Client: How does a nanobody grip a site that mixes exposed hydrophobic side chains, acidic groups and strand backbone? The target is a DUF4352 domain-containing protein from Streptomyces.

Target: MHARRTALATIVILAAATLTACSEPAQGTAERATTENNSPVSSSPESDAPAADADEQPDTELAVGDTFAYTDGLKVRVDSIGTITRYGEYDTKPDADQTPFRVTFTITNGTKKPYDMDSFGYDAQGATTGGQTESLFVEVDSKQMAGRLAVGRSATFTSEYSIAKSDGKDIVFTMSRTDEAWLESGSFLGDDPNWTGTIK

Starting nanobody: DVQLVESGGGLVQPGGSLRLSCAASGFTINDYIAGWFRQAPGKEREFIGSILPNSDRTFYAVSEKGRFTISRDNSKNTLYLQMNSLRPEDTAVYYCAAKRLYVPGSKDYWGQGTLVTVSS

The predicted pose of the binder on its target:
């Protein structure tokens, strides 16, 4: 009396496997900054079919000023990518063949728990060449990301870099999350958000 | 060629154990956050757990705590899922996945899946 164990499982599993859909995981959506629009009056029927280029960027490809809204309510906006003009006595000045720059970004904790800033990682690269940046130690006008952000609160931080002048002035800044709740939910999969802009 | 390949699936009786392997080629698995997922018939893909890059720290979905263990062997560039006390509801296709943190434009990698059937 041994026949009862094998027949069942095979059929059910094959059916499920064929239904693996195209549901790519997504970490969140872009909230694009409103551009001052010069269109006169327009009766846009809405659905605003976006302009072919700018409005069709993936939600993970953002411009400076745009906000990325994670599915759990955490938000990040890159406020500016700018020149470093002030240095203190002990700050590091880059070599003459390097361009120093500062990324200023704002995090809003719309999640349901305090958020540990140590659970974010971020980096910058040359957007044209992929050129690597180096962190600069600059204390003047900086605000290093640290501490906990209470529910509903926002905080603004800076990160300072240099990049070879041969790599140009177009920068891409990316962030990744490693907080426990994010990792335990599996929500970390999918593309990370990237902000692109020119050093101003 | 970059790929992840799962192996070790098969038929097992309730209460049994299996160890799944996920061999990475074309990249160093230790530089990635890596993890296991499964999809049972008629259900959405479900996260099981993950392991951080350059670390032994692991995270597990609340529903899977206690029976499953994730590990990594860097000398074999391989991720493992040890499954104990298996139940019929653990029947699913099991996938590994890997993601590089902090790299603009980096893509997720997924394996093709390995079938685990838990049946008497």
């Amino acid at each position: 009396m041994h026949a009862r164990r094998t027949a069942l499982a095979t059929i059910v599993i094959l059916a499920a496997a064929t239904l693996t859909a195209c549901s790519e995981p997504a970490q969140g959506t872009a909230e694009r900054a409103t551009t001052e629009n010069n269109s006169p009056v327009s009766s846009s029927p809405e659905s605003d079919a976006p302009a072919a280029d700018a409005d069709e960027q993936p939600d993970t490809e953002l411009a400076v000023g745009d906000t990325f809204a994670y599915t759990d309510g955490l938000k990040v906006r890159v406020d500016s990518i700018g020149t470093i003009t002030r240095y203190g006595e002990y700050d590091t000045k880059p070599d003459a063949d390097q361009t120093p720059f500062r990324v200023t970004f704002t995090i809003t904790n719309g999640t349901k728990k305090p958020y540990d800033m140590d659970s974010f990682g971020y980096d910058a690269q040359g957007a044209t060449t992929g050129g690597q940046t180096e962190s600069l130690f600059v204390e003047v006008d900086s605000k290093q990301m640290a501490g906990r952000l209470a529910v509903g609160r926002s905080a603004t931080f800076t990160s300072e870099y240099s990049i070879a002048k041969s790599d140009g002035k177009d920068i891409v800044f990316t962030m990744s999350r490693t907080d426990e709740a994010w990792l335990e939910s599996g929500s970390f999969l999918g593309d990370d958000p990237n902000w692109t802009g020119t050093i101003k | 060629d970059v790929q992840l390949v799962e192996s070790g699936g098969g038929l097992v009786q309730p209460g049994g154990s299996l160890r799944l392997s996920c061999a990475a080629s074309g990249f160093t698995i230790n530089d990635y956050i890596a993890g296991w997922f499964r999809q049972a018939p008629g259900k959405e893909r479900e996260f099981i757990g993950s392991i951080l890059p350059n670390s032994d720290r692991t995270f597990y979905a609340v529903s899977e705590k206690g029976r499953f263990t994730i590990s990594r062997d860097n000398s074999k560039n391989t991720l493992y899922l040890q499954m104990n006390s298996l139940r019929p509801e653990d029947t699913a296709v099991y996938y590994c996945a890997a993601k590089r943190l902090y790299v603009p434009g980096s893509k997720d990698y997924w394996g093709q899946g390995t079938l685990v059937t838990v049946s008497s």

Consultant: It must cover greasy surface without leaving buried polar groups unpaired. The structures here are computed, and every effect on binding is a judgment from a prediction's interface score, with nothing measured. Numbering is sequential along each chain, not by an antibody scheme.

Client: What does I33D/Y102S do to the starting design?

Consultant: The modelled interface deteriorates. Originally, CDR1's Ile33 rests on target Phe188, while CDR3's Tyr102 lies against target Gly121 and Ser176, with a backbone hydrogen bond to the latter. The variant cannot be placed reliably, so lost packing is only a plausible cause, and either mutation could be responsible.

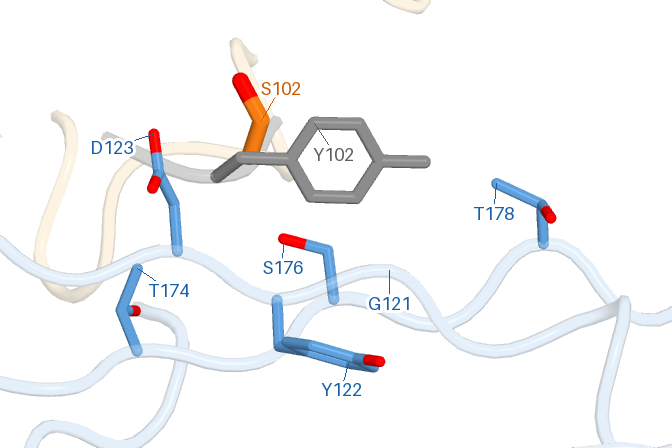
Y102S overlaid on the earlier pose near target Gly121 and Ser176, with the old side chain gray, the new orange and target residues blue. In every panel, a dashed line is a polar contact in that particular model; some don't hold up in repeat predictions, and the text doesn't count them.

Client: What about V103L in CDR3?

Consultant: The score is essentially level, so the start remains the current lead. Valine grazes target Thr174, and leucine only brushes that residue and Gln125, apparently gaining little from its extra carbon.

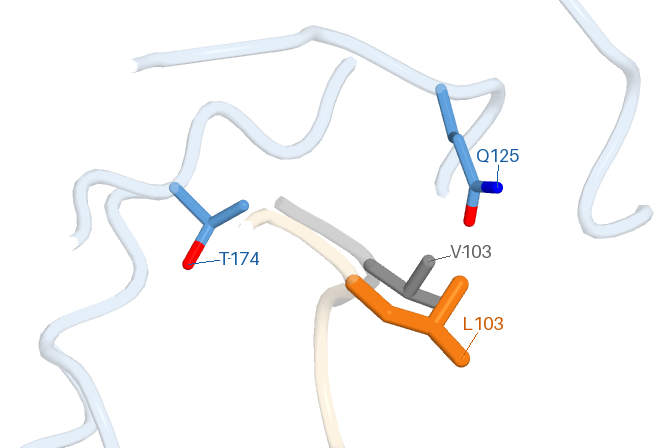
V103L beside target Gln125 and Thr174.

Client: And D108L, further along that loop?

Consultant: It scores about the same and is not kept. Aspartate's hydrogen bond to the target's Gly190 backbone gives way to packing against its Glu24 and Leu189. Binder Trp110 loses that leucine, so gains and losses may cancel.

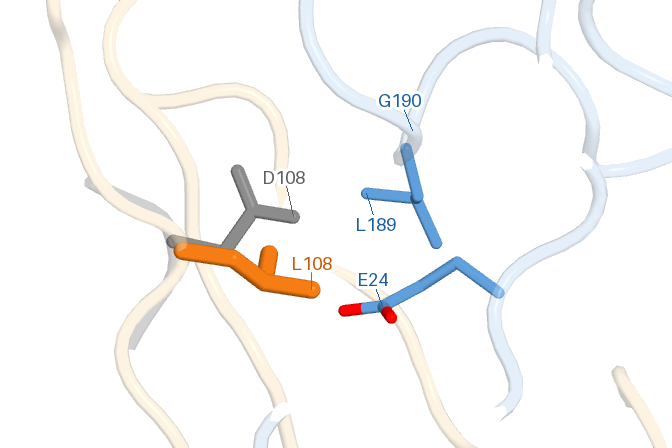
D108L with target Glu24, Leu189 and Gly190.

Client: How does F59R fare in CDR2?

Consultant: It is inferior by the score. Phenylalanine covers the target's helical Glu180, Leu183 and Glu184, whereas the arginine variant has no dependable pose. Despite the acids, this patch seems to prefer nonpolar contact.

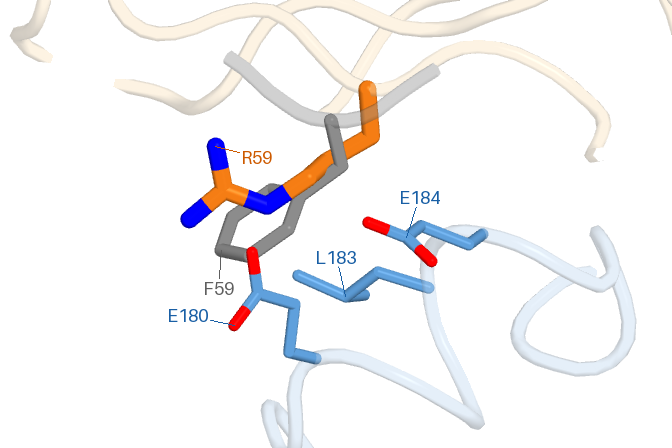
F59R near target Glu180, Leu183 and Glu184.

Client: And F59I?

Consultant: The modelled interface improves, making this the current lead. Isoleucine keeps target Leu183 and Glu184 while releasing Glu180. Binder Val62 now reaches target Glu184, and binder Gly105 gains a backbone hydrogen bond to target Asn194. A smaller hydrophobe may let the nanobody settle better.

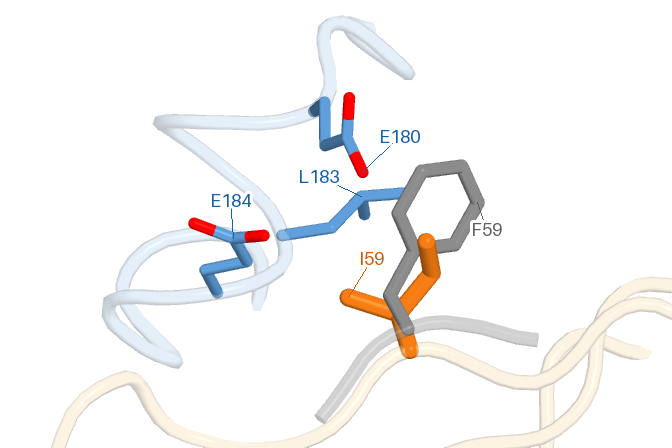
F59I near target Glu180, Leu183 and Glu184.

Client: What happens with P104N in CDR3?

Consultant: The modelled interface deteriorates. Proline spans the target's strand residues Gln125, Val172 and Thr174, but asparagine retains only Val172. Binder Gly105 also loses its hydrogen bond, suggesting that the ring supplies both packing and loop shape.

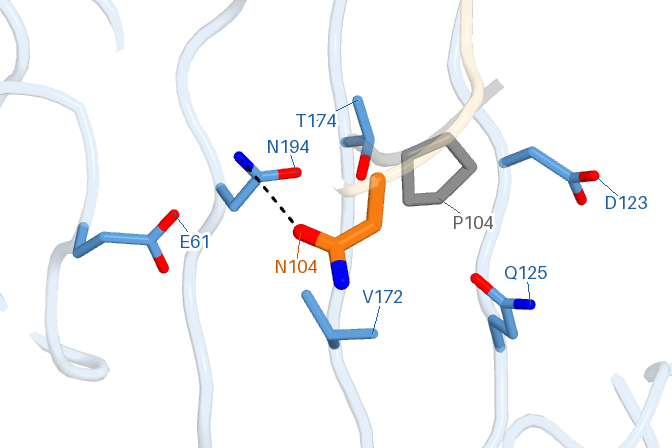
P104N among target Gln125, Val172, Thr174 and Asn194.

Client: How about Y102F/P104I?

Consultant: That pair is inferior by the score. Binder Phe102 adds contact with target Thr178 but lacks the backbone bond to target Ser176, while binder Ile104 misses target Val172. Either loss could matter, and this trial cannot separate them.

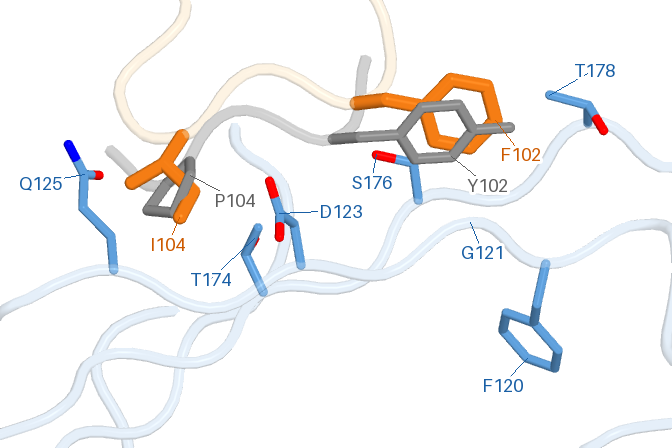
Y102F/P104I with target Gly121, Gln125, Thr174, Ser176 and Thr178.

Client: And I59V/P104Y?

Consultant: It is superior by the score and becomes the current lead. Binder Val59 retains isoleucine's contacts. Binder Tyr104 hydrogen-bonds to target Glu61, lies against target Val172 and Asn194, and forms a backbone bond with target Gln125. The pose shifts, and binder Arg57 bonds to the target's Thr178 backbone. Tyrosine's reach and polar tip may help, though neither mutation is isolated.

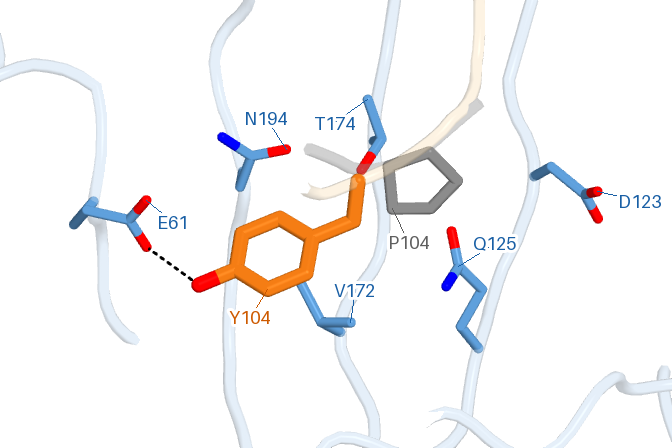
P104Y among target Glu61, Gln125, Val172 and Asn194.

Client: What does L52P/L101M/Y102H do across CDR2 and CDR3?

Consultant: The modelled interface deteriorates. Proline nearly loses the contact binder Leu52 makes with target Leu183, while methionine still meets target Ser176. Histidine hydrogen-bonds to that serine, but tyrosine's backbone bond is gone. Reduced packing or altered loop geometry could explain the decline.

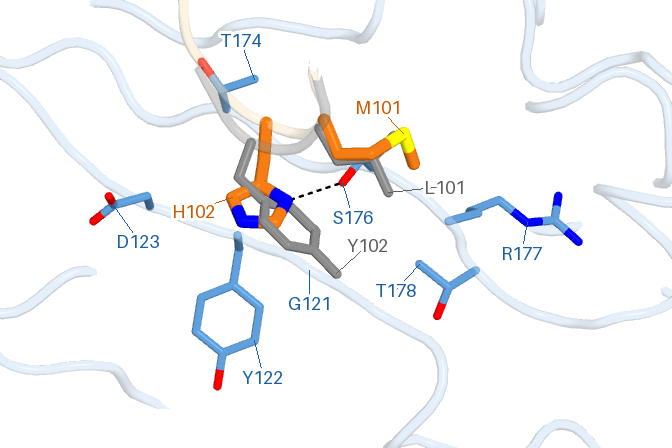
L101M/Y102H near target Gly121, Tyr122, Thr174 and Ser176.

Client: What about R57V/Y104R/D108N?

Consultant: The modelled interface improves greatly, and this becomes the current lead, in a shifted pose. In CDR2, Val57 gives up arginine's bonds to target Thr178 and Glu180 and finds no stable partner. Binder Arg104 keeps the packing on target Val172 and Asn194, hydrogen-bonds to the target's Ala127 backbone, and makes a backbone bond with its Thr174. Binder Asn108 rests on target Leu189 and bonds to its backbone, where aspartate only grazed it. Better backbone pairing may outweigh the lost interactions, but the credit belongs to the combination.

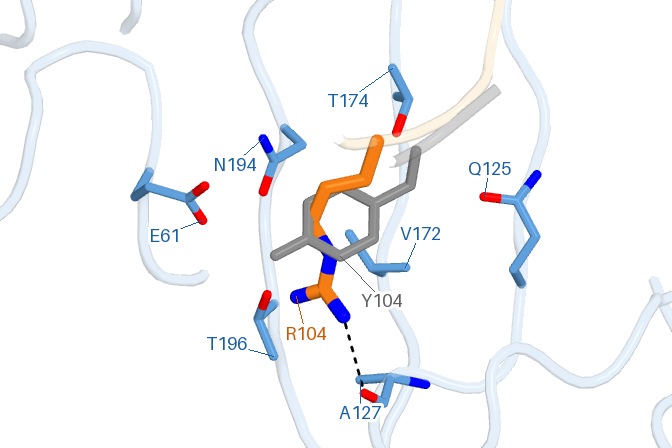
Y104R among target Glu61, Ala127, Val172, Thr174 and Asn194.

Client: How does K99Y fare in CDR3?

Consultant: It is far inferior by the score. Lysine bonds to the backbone of target Phe188 and Gly190 and forms a salt bridge with target Asp192. Tyrosine merely leans on target Phe188 and Leu189. An aromatic ring apparently cannot replace an ammonium group among these oxygen atoms.

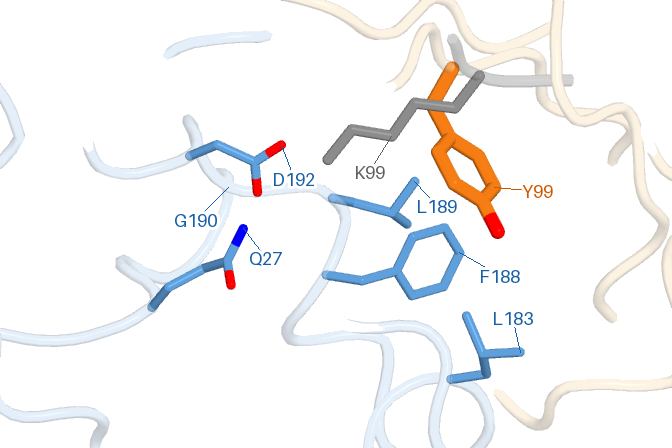
K99Y with target Phe188, Leu189, Gly190 and Asp192.

Client: And I29L/V103S/R104P?

Consultant: The modelled interface deteriorates sharply. Binder position 29, in CDR1, has no lasting contact either way, and 103 stays peripheral. Proline lies along the target strands but loses arginine's bonds to target Ala127 and Thr174. The pose moves, and binder Phe37 leaves target Phe188. Proline cannot donate hydrogen bonds, making it a likely but unproven cause.

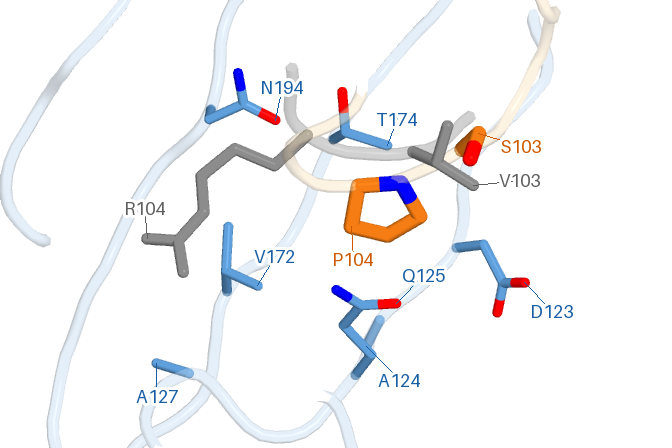
V103S/R104P near target Gln125, Ala127, Val172 and Thr174.

Client: What does N108D do alone?

Consultant: It is far inferior by the score. Aspartate still touches target Leu189, but its hydrogen bond moves to the target's Gly190 backbone, and binder Ala61 and Val62 lose target Glu184. This isolates asparagine's value in the current lead. Its neutral amide can donate to a backbone carbonyl, and probably suits the acidic surroundings better.

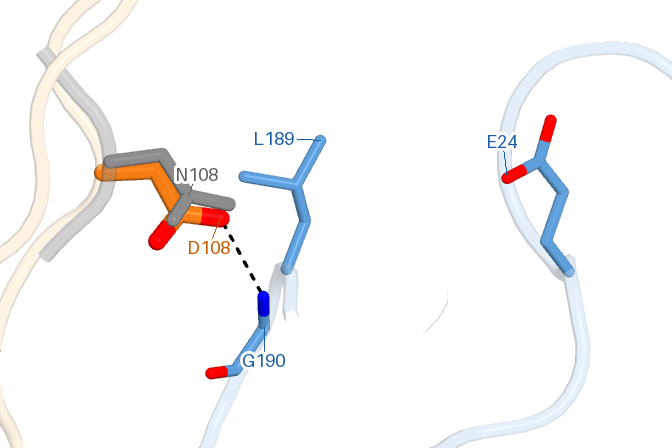
N108D with target Glu24, Leu189 and Gly190.

Client: How about L52F in CDR2?

Consultant: The score hardly moves, so leucine stays. Phenylalanine keeps target Thr178 and adds target Leu183. The contacts do not explain why that brings no benefit.

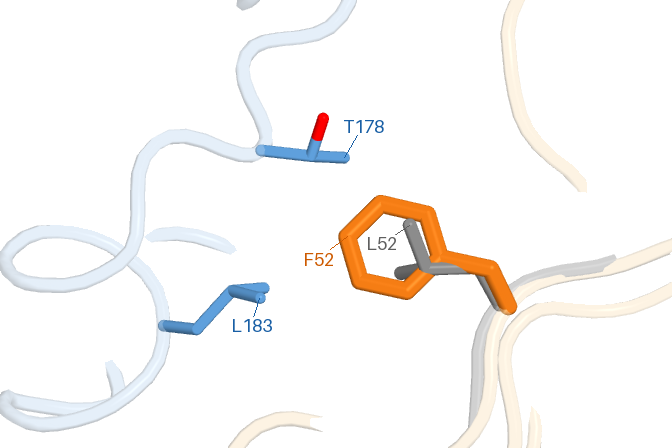
L52F near target Thr178 and Leu183, with the old binder overlaid on the new pose.

Client: And N108R?

Consultant: The modelled interface deteriorates. Arginine preserves the bond to the target's Leu189 backbone, reaches its Glu24 and forms a salt bridge with its Asp191. Those contacts leave the decline unexplained, although confining a long, flexible chain may carry a cost.

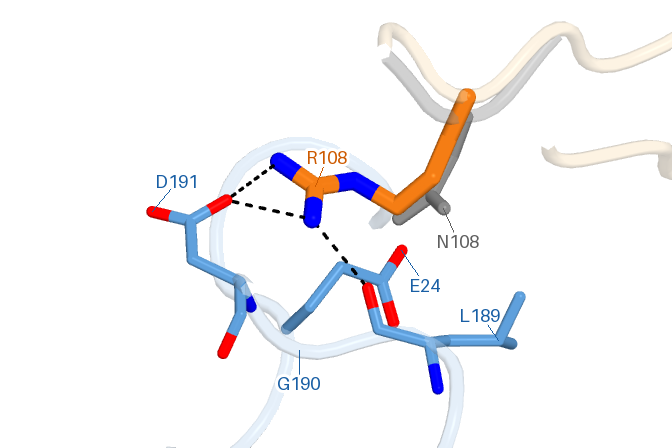
N108R near target Glu24, Leu189 and Asp191, with the old binder overlaid on the new pose.

Client: What happens with V59F/V103T/R104V?

Consultant: It is far inferior by the score. Binder Phe59 adds target Glu184 to valine's contacts, and binder Thr103 only skims target Thr174. Binder Val104 sits on the strands without arginine's hydrogen bonds. The pose shifts, pulling binder Ile33 and Phe47 off target Leu183. Both added bulk and lost bonds may contribute.

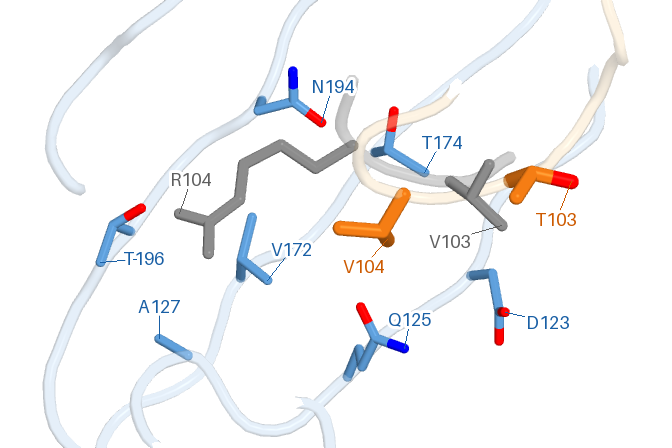
V103T/R104V near target Gln125, Ala127, Val172 and Thr174.

Client: Which design ranks highest overall?

Consultant: The one carrying R57V/F59V/P104R/D108N relative to the start. It is far superior by the score, and its interface is predicted confidently.

Its sequence: DVQLVESGGGLVQPGGSLRLSCAASGFTINDYIAGWFRQAPGKEREFIGSILPNSDVTVYAVSEKGRFTISRDNSKNTLYLQMNSLRPEDTAVYYCAAKRLYVRGSKNYWGQGTLVTVSS

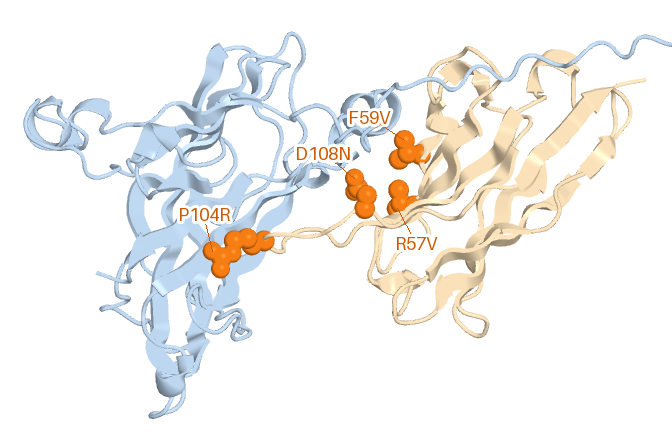
The whole final complex, with the target pale blue, the binder pale orange and side chains differing from the start as orange spheres.

Client: So what does this target want from a binder?

Consultant: The predictions favor hydrophobic cover for target Leu183, Phe188 and Leu189, supplied by binder Ile33 and framework Phe37, Phe47 and Trp110, with a compact branched residue at binder position 59. Around that patch, they favor hydrogen bonds involving backbone. In the binder, that means Lys99 and neutral Asn108 beside the hydrophobic patch, with Tyr102 along the strands and a long donor such as Arg104, although support for those last two comes from combined mutations.

They disfavor phenylalanine or arginine at binder position 59, tyrosine at 99, asparagine at 104, and aspartate or arginine at 108. Extra bulk at 52 or 103 brings no predicted gain, and a nearby target acid is not reason enough to add positive charge.